# A nanobody interface with a bacterial ribbon-helix-helix protein

The starting design is a nanobody that rests its three binding loops, the CDRs, on a largely helical surface of its target, a bacterial ribbon-helix-helix domain-containing protein.

Starting design: QVQLVETGGGLVQAGGSLRLSCAASGNTSGIFALGWYRQAPGKQRELVAAISRRGHTEYADSVQGRFTISRDNAKNAVYLQMNSLTPEDTAVYFCNAVAMNRVAGGGPIHYWGQGTQVTVSS

Target: MTYSTLGQPRSIRINGRRTSLRLEPVAWLSLFDIAEREAMSPDELIERIATEKAPERCLASAVRVFVADYWQQGGHL

Folding the sequences together gives this model.
Amino acid sequence: MTYSTLGQPRSIRINGRRTSLRLEPVAWLSLFDIAEREAMSPDELIERIATEKAPERCLASAVRVFVADYWQQGGHL
Amino acid sequence: QVQLVETGGGLVQAGGSLRLSCAASGNTSGIFALGWYRQAPGKQRELVAAISRRGHTEYADSVQGRFTISRDNAKNAVYLQMNSLTPEDTAVYFCNAVAMNRVAGGGPIHYWGQGTQVTVSS
């Protein structure tokens, strides 16, 4: 399926620094649902993902994998 | 195993309004997001609006403030209210549903409707 998958980059705070992250709209929506379900801000959730990812993996990739895995694992961190 | 049926497309004059509807049926228990994409001739399919199960929304910049997405969780339906239409909104509009993939390591599953034509005349 061919379509435009990326939305606008969003400014997020990680470890006190602002950075830019571009994800598919569905990934953002799922991330927001997860954050709300886990009683975290989206920035806190992304910061946790950034801390736990392999150092060589880029953040966007880590977020996409996290979102997919979260729901497959029954909705638990 | 999710079927999506769009209704509400048609021909409208610039400045007019349309409301698109989409009903999801089949095994819908895993759907966590519903949305609308559009594709004009010679262009790639692009996001118009999406809404999560918990009500978070995303809009394309070009439609922000003119279009409103909503959902009825009891009916597994999604709606797109399109106001202040312009000829640039002319496209085939596709309903989209995103479901959890129960296969380990698999990504989310996207389902698409057949599309409904929206034509905005000047």

Residues are numbered sequentially along each chain, without an antibody scheme. In CDR2, Ser52 and His56 hydrogen bond to target Asp33, while Arg54 and Glu58 form salt bridges with target Glu36 and Arg10, respectively. CDR1 meets target Ser30, CDR3 covers target Val26 and Trp71, and the framework leans on target Met1, Tyr3 and Pro25. All structures and binding outcomes described here are computed, not measured.

## CDR3 and CDR1 around target Val26

Each step modifies the working design, the best candidate up to that point. The first introduces p.Pro108Phe in CDR3, where proline has no stable contact with the target. The variant is predicted to bind better and is kept. Phe108 lies against target Glu24, Val26 and Ala27, suggesting that its large ring covers a partly nonpolar patch that proline leaves exposed.

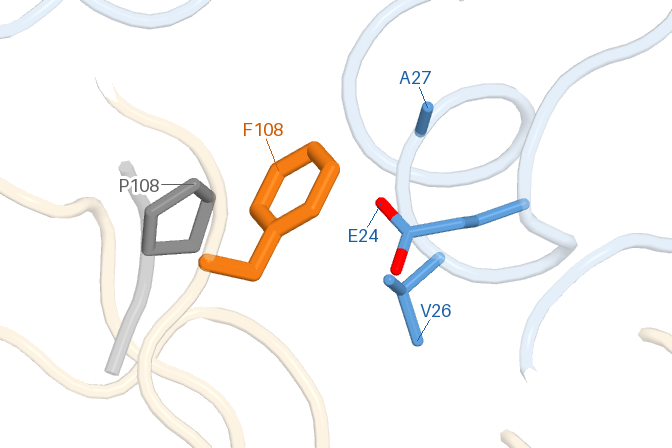
The p.Pro108Phe site, with the old side chain in gray overlaid on the new pose, the new one in orange, and target Glu24, Val26 and Ala27 in blue. These views use one predicted model apiece and draw its polar contacts as dashes; some don't hold up in repeat predictions, and the text doesn't count them.

The next step pairs p.Phe32Tyr with p.Ile51Val. Binder Phe32 contacts target Val26 and Ser30, while Ile51 only grazes target Leu29. The pair ranks worse and is dropped. Tyr32 retains its neighbors and adds target Trp71 and a hydrogen bond to target Asp33, but the backbone of binder Arg54 loses its own bond to that aspartate. The hydroxyl may compete with CDR2 for a polar partner.

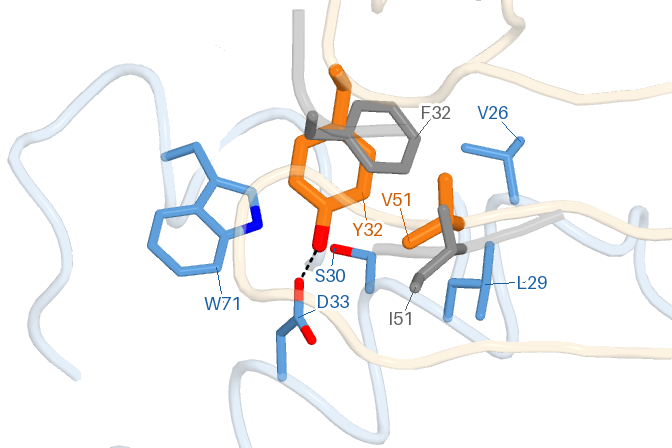
Mutations p.Phe32Tyr and p.Ile51Val with target Val26, Leu29, Ser30, Asp33 and Trp71.

In CDR1, p.Phe32Leu replaces the same phenylalanine, and p.Ala33Val replaces an alanine that scarcely reaches target Val26 and Leu29. The calculation favors the combination, and both mutations are carried forward. Leu32 stays on target Val26, Val33 now rests against target Val26 and Leu29, and Phe108 trades target Glu24 for Val67 and Ala68. Spreading the bulk over two aliphatic side chains plausibly fits the helix more closely.

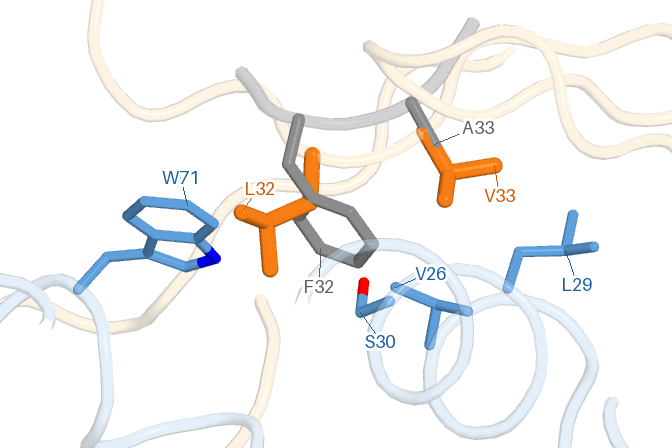
Mutations p.Phe32Leu and p.Ala33Val with target Val26, Leu29, Ser30 and Trp71.

The following step combines p.Leu32Pro, p.Ile51Leu and p.Asn101Asp. Leu32 sits on target Val26, whereas Ile51 and Asn101 make only glancing contact with target Leu29 and Gln72, respectively. Predicted binding is far worse, so the working design stands. The pose shifts and Pro32 leaves target Val26, while the other two positions remain marginal. Proline restricts the backbone and may distort CDR1, although its effect is not isolated.

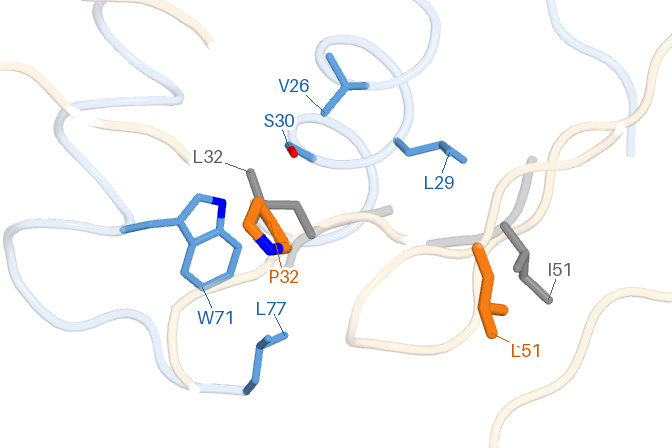
Mutations p.Leu32Pro and p.Ile51Leu near target Val26, Leu29, Ser30 and Trp71.

## CDR3 and CDR1 along the helix bearing target Trp71

Mutations p.Val103Gly and p.Ala104Val alter neighboring residues that brush target Gln72, the alanine also skimming target Asp69. The variant ranks about the same and is not adopted. Neither new residue holds a contact, and Phe108 loses target Ala68. This stretch of CDR3 probably contributes little through its side chains.

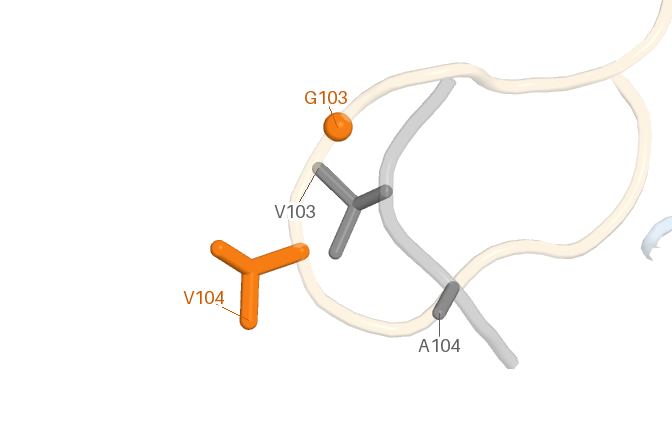
Mutations p.Val103Gly and p.Ala104Val, with the old binder overlaid on the new pose.

Also in CDR3, p.Met100Leu, p.Gly107Thr and p.His110Asp are made together. Met100 contacts target Trp71, Gly107 just reaches target Ala68, and His110 lies at the fringe of target Tyr3, Thr5 and Glu24. The set is expected to enhance affinity and joins the working design. Leu100 spans target Ala68, Trp71 and Gln72, and Thr107 meets target Arg64, Val65 and Ala68, while Asp110 has no stable partner. Broader coverage of this helix is the likely benefit, though no single mutation can be credited.

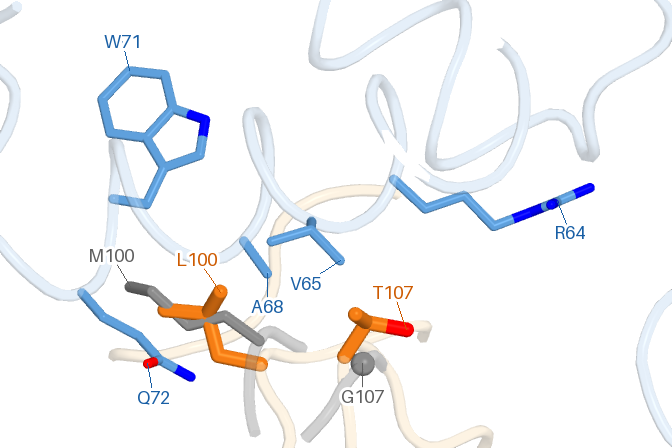
Mutations p.Met100Leu and p.Gly107Thr with target Arg64, Val65, Ala68, Trp71 and Gln72.

On its own, p.Leu32Phe restores the original residue where leucine now bridges target Val26 and Trp71. The calculation strongly disfavors it, and leucine stays. The ring contacts target Val26 and Ser30 but not Trp71. In CDR3, Asn101 loses a backbone hydrogen bond to target Gln72, and Phe108 loses target Ala68. The larger side chain appears to keep the neighboring loop from seating fully.

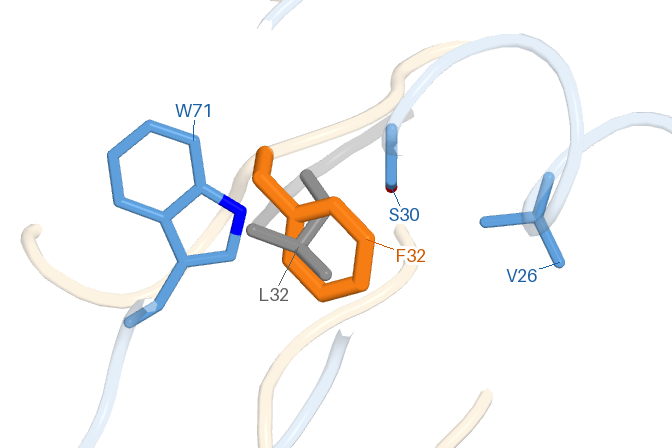
Mutation p.Leu32Phe beside target Val26, Ser30 and Trp71.

With p.Asp110Asn, a residue that has no lasting target contact gives up its negative charge. Predicted binding is essentially unchanged, and aspartate is retained. Asparagine finds no partner either, so the charge seems unimportant in this setting.

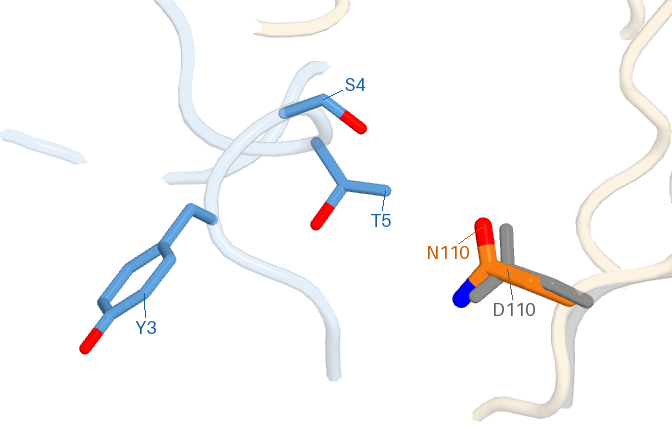
Mutation p.Asp110Asn near target Tyr3, Ser4 and Thr5.

The next step joins p.Glu58Asp, p.Arg102Leu and p.Phe108Leu. Glu58 lies against target Leu29, Arg102 grazes target Gln72, and Phe108 nestles among target Val26, Arg64, Val67 and Ala68. Together the mutations are expected to hurt, and none is kept. Positions 58 and 102 keep these neighbors, but Leu108 reaches only target Tyr3 and Ala68, and both Leu100 and Thr107 lose helix contacts. Leucine may be too small to fill the site occupied by the ring.

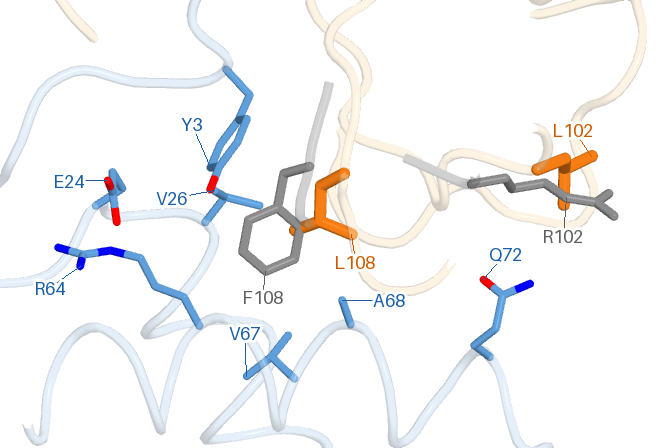
Mutations p.Phe108Leu and p.Arg102Leu with target Tyr3, Val26, Arg64, Val67, Ala68 and Gln72.

Mutation p.Arg102Lys exchanges one positive side chain for another at the edge of target Gln72. The calculation is indifferent, leaving arginine in place. Lysine makes no persistent contact, as would be expected of a mostly exposed position.

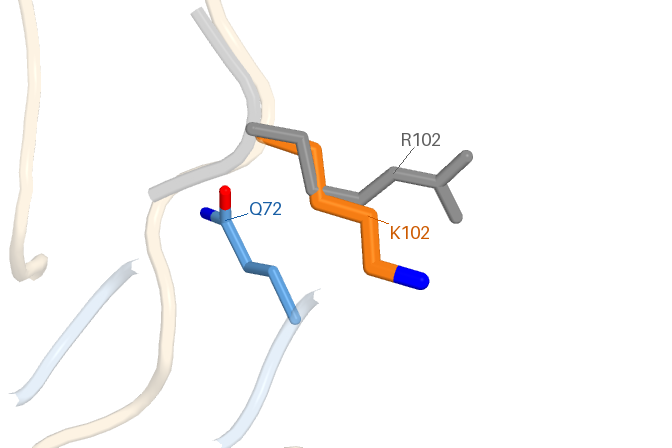
Mutation p.Arg102Lys near target Gln72.

Three mutations follow together: p.Val98Ile, p.Leu100Ile and p.Asp110Arg. Val98 contacts target Val26, Leu100 covers target Ala68, Trp71 and Gln72, and Asp110 is unengaged. This variant ranks far worse and is discarded. Arg110 gains a hydrogen bond to target Tyr3 and a salt bridge with target Glu24, and Ile98 stays on target Val26. However, Ile100 loses target Ala68, Leu32 loses target Val26, and the Asn101 backbone releases target Gln72. The added polar contacts apparently cannot offset a poorer fit on the helices.

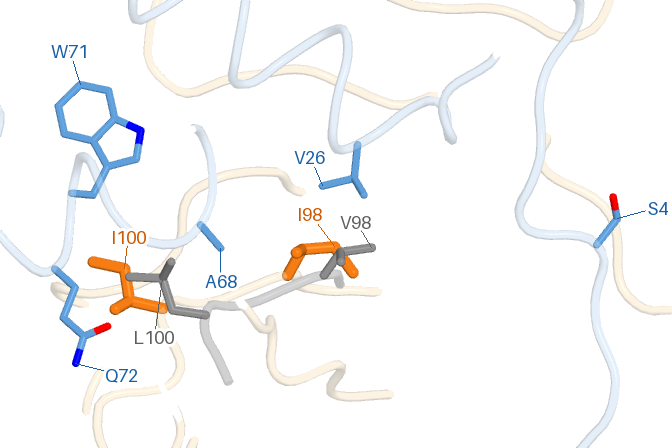
Mutations p.Leu100Ile and p.Val98Ile with target Ser4, Val26, Ala68, Trp71 and Gln72.

## The CDR2 edge and the nonpolar center

Mutations p.Arg54Ile and p.Val98Gly come next. Arg54 lies along target Asp33 and forms a salt bridge with target Glu36, while Val98 rests on target Val26. The pair is predicted to bind better and is carried forward. Ile54 gives up the salt bridge but preserves the backbone hydrogen bond to target Asp33, with its side chain against that residue and target Arg37. Gly98 hardly reaches target Val26, yet Tyr37 and Asp110 now engage target Thr5, and Phe108 adds target Ala27. Removing bulk may let the binder settle closer, but the two contributions cannot be separated.

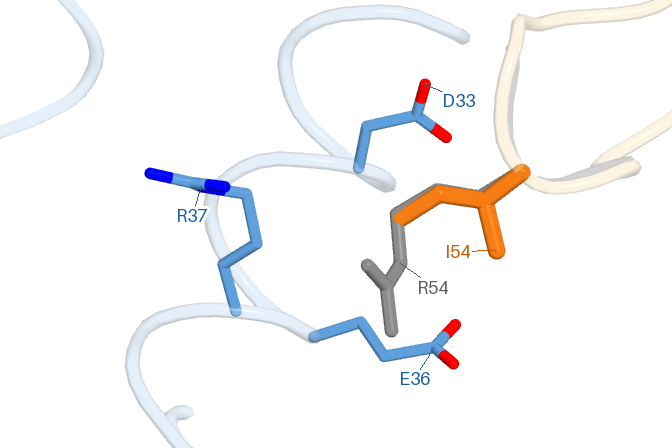
Mutation p.Arg54Ile with target Asp33, Glu36 and Arg37.

Another step couples p.Thr57Leu with p.Phe108Val. Thr57 only skims target Leu29, whereas Phe108 contacts target Val26, Ala27, Arg64, Val67 and Ala68. The change is expected to reduce affinity and is not retained. Leu57 remains peripheral, and Val108 meets only target Glu24 and Val26. Leu100 moves off target Trp71 and Gln72 toward Val26 and Val67, perhaps filling space vacated by the ring. A new salt bridge from Arg102 to target Asp69 does not appear to compensate.

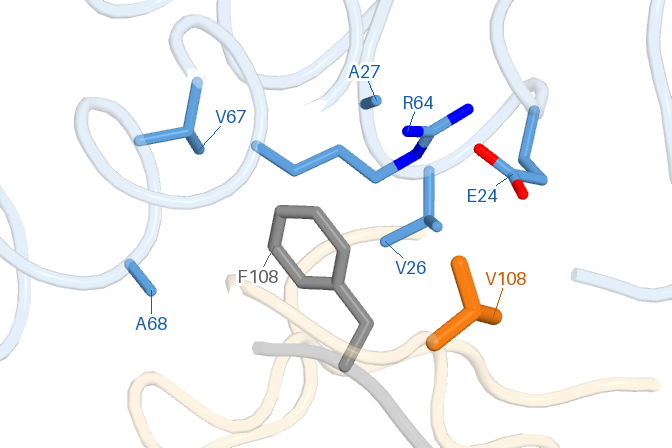
Mutation p.Phe108Val with target Glu24, Val26, Ala27, Arg64, Val67 and Ala68.

In p.Val33Gln and p.Thr107Asp, more polar residues replace a valine on target Val26 and Leu29 and a threonine on target Arg64, Val65 and Ala68. The result is heavily disfavored by the calculation and set aside. Gln33 keeps both neighbors and hydrogen bonds to the backbone of target Val26, but Asp107 leaves the helix, and framework contacts with target Tyr3, Thr5 and Pro25 are lost. The cost of stripping water from these polar groups may be responsible.

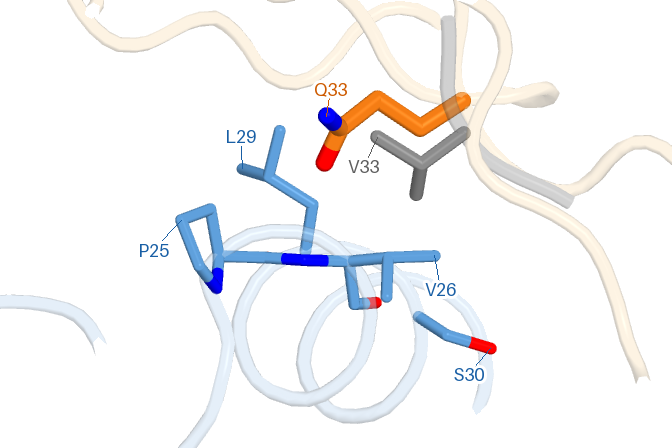
Mutation p.Val33Gln with target Pro25, Val26, Leu29 and Ser30.

The pair p.Arg53Thr and p.Phe108Gln changes an arginine whose backbone bonds to target Asp33 and the ring that links target Val26 to the helix around Val67. It is predicted to bind much worse, and the working design is unchanged. Thr53 preserves the backbone bond. Gln108 turns toward target Glu24 and Val26 and hydrogen bonds to target Thr5, while Leu100 loses target Ala68 and Trp71. Loss of the ring is therefore the likelier cause.

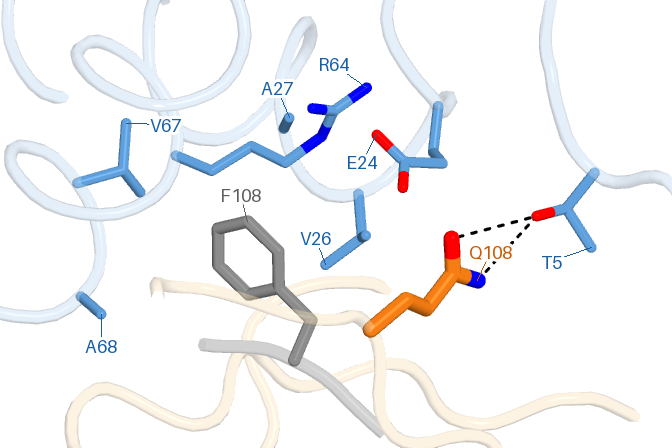
Mutation p.Phe108Gln with target Thr5, Glu24, Val26, Ala27, Arg64, Val67 and Ala68.

Mutations p.Leu32Phe, p.Ser52Thr and p.Phe108Ser involve all three loops. Leu32 contacts target Val26, Ser30 and Trp71, Ser52 touches target Leu29 and bonds to target Asp33, and Phe108 spans both helices. The combination ranks far worse and is rejected. Binder Phe32 and Thr52 keep their predecessors' partners, but Ser108 reaches only target Glu24, the pose shifts, and the framework contacts rearrange. Earlier steps suggest that the changes at both 32 and 108 contribute.

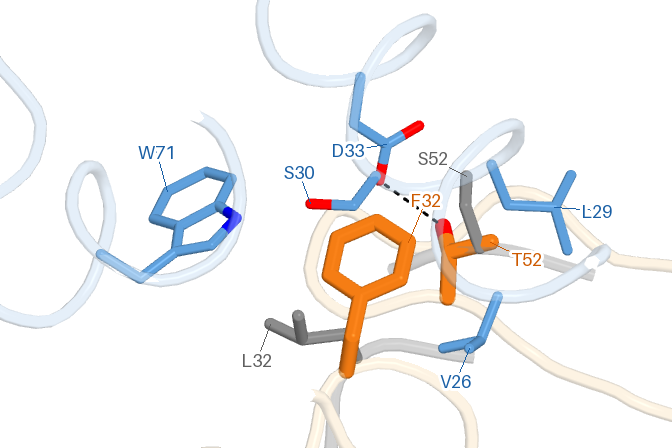
Mutations p.Leu32Phe and p.Ser52Thr with target Val26, Leu29, Ser30, Asp33 and Trp71.

## The interface as a whole

The best design overall is predicted to bind far better than the starting nanobody, and its interface is modelled with confidence. It carries p.Phe32Leu, p.Ala33Val, p.Arg54Ile, p.Val98Gly, p.Met100Leu, p.Gly107Thr, p.Pro108Phe and p.His110Asp.

Final design: QVQLVETGGGLVQAGGSLRLSCAASGNTSGILVLGWYRQAPGKQRELVAAISRIGHTEYADSVQGRFTISRDNAKNAVYLQMNSLTPEDTAVYFCNAGALNRVAGGTFIDYWGQGTQVTVSS

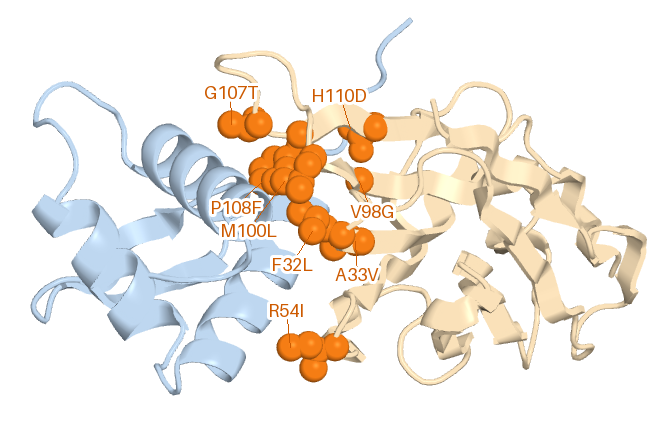
The final complex, with the target in pale blue, the binder in pale orange and the side chains that differ from the start as orange spheres.

Against this target, the predictions favor close nonpolar coverage of the helical surface around its Val26, Val67, Ala68 and Trp71. The clearest preferences in the binder, each supported by a single mutation, are phenylalanine at 108 to bridge the helices and leucine at 32. Valine at 33, leucine at 100 and threonine at 107 extend that coverage, though they are favored only within combinations, as are isoleucine at 54 and glycine at 98. Around this center, the favored design retains CDR2 hydrogen bonds to target Asp33 and Glu36, a salt bridge from Glu58 to target Arg10, and framework contacts with target Tyr3, Thr5 and Pro25. Binder positions 102 to 104 appear tolerant of modest changes.

The calculations disfavor designs with a smaller or polar residue at binder position 108, an aromatic residue or proline at 32, or glutamine at 33 together with aspartate at 107. They also argue against adding hydrogen bonds or salt bridges at the expense of the central packing.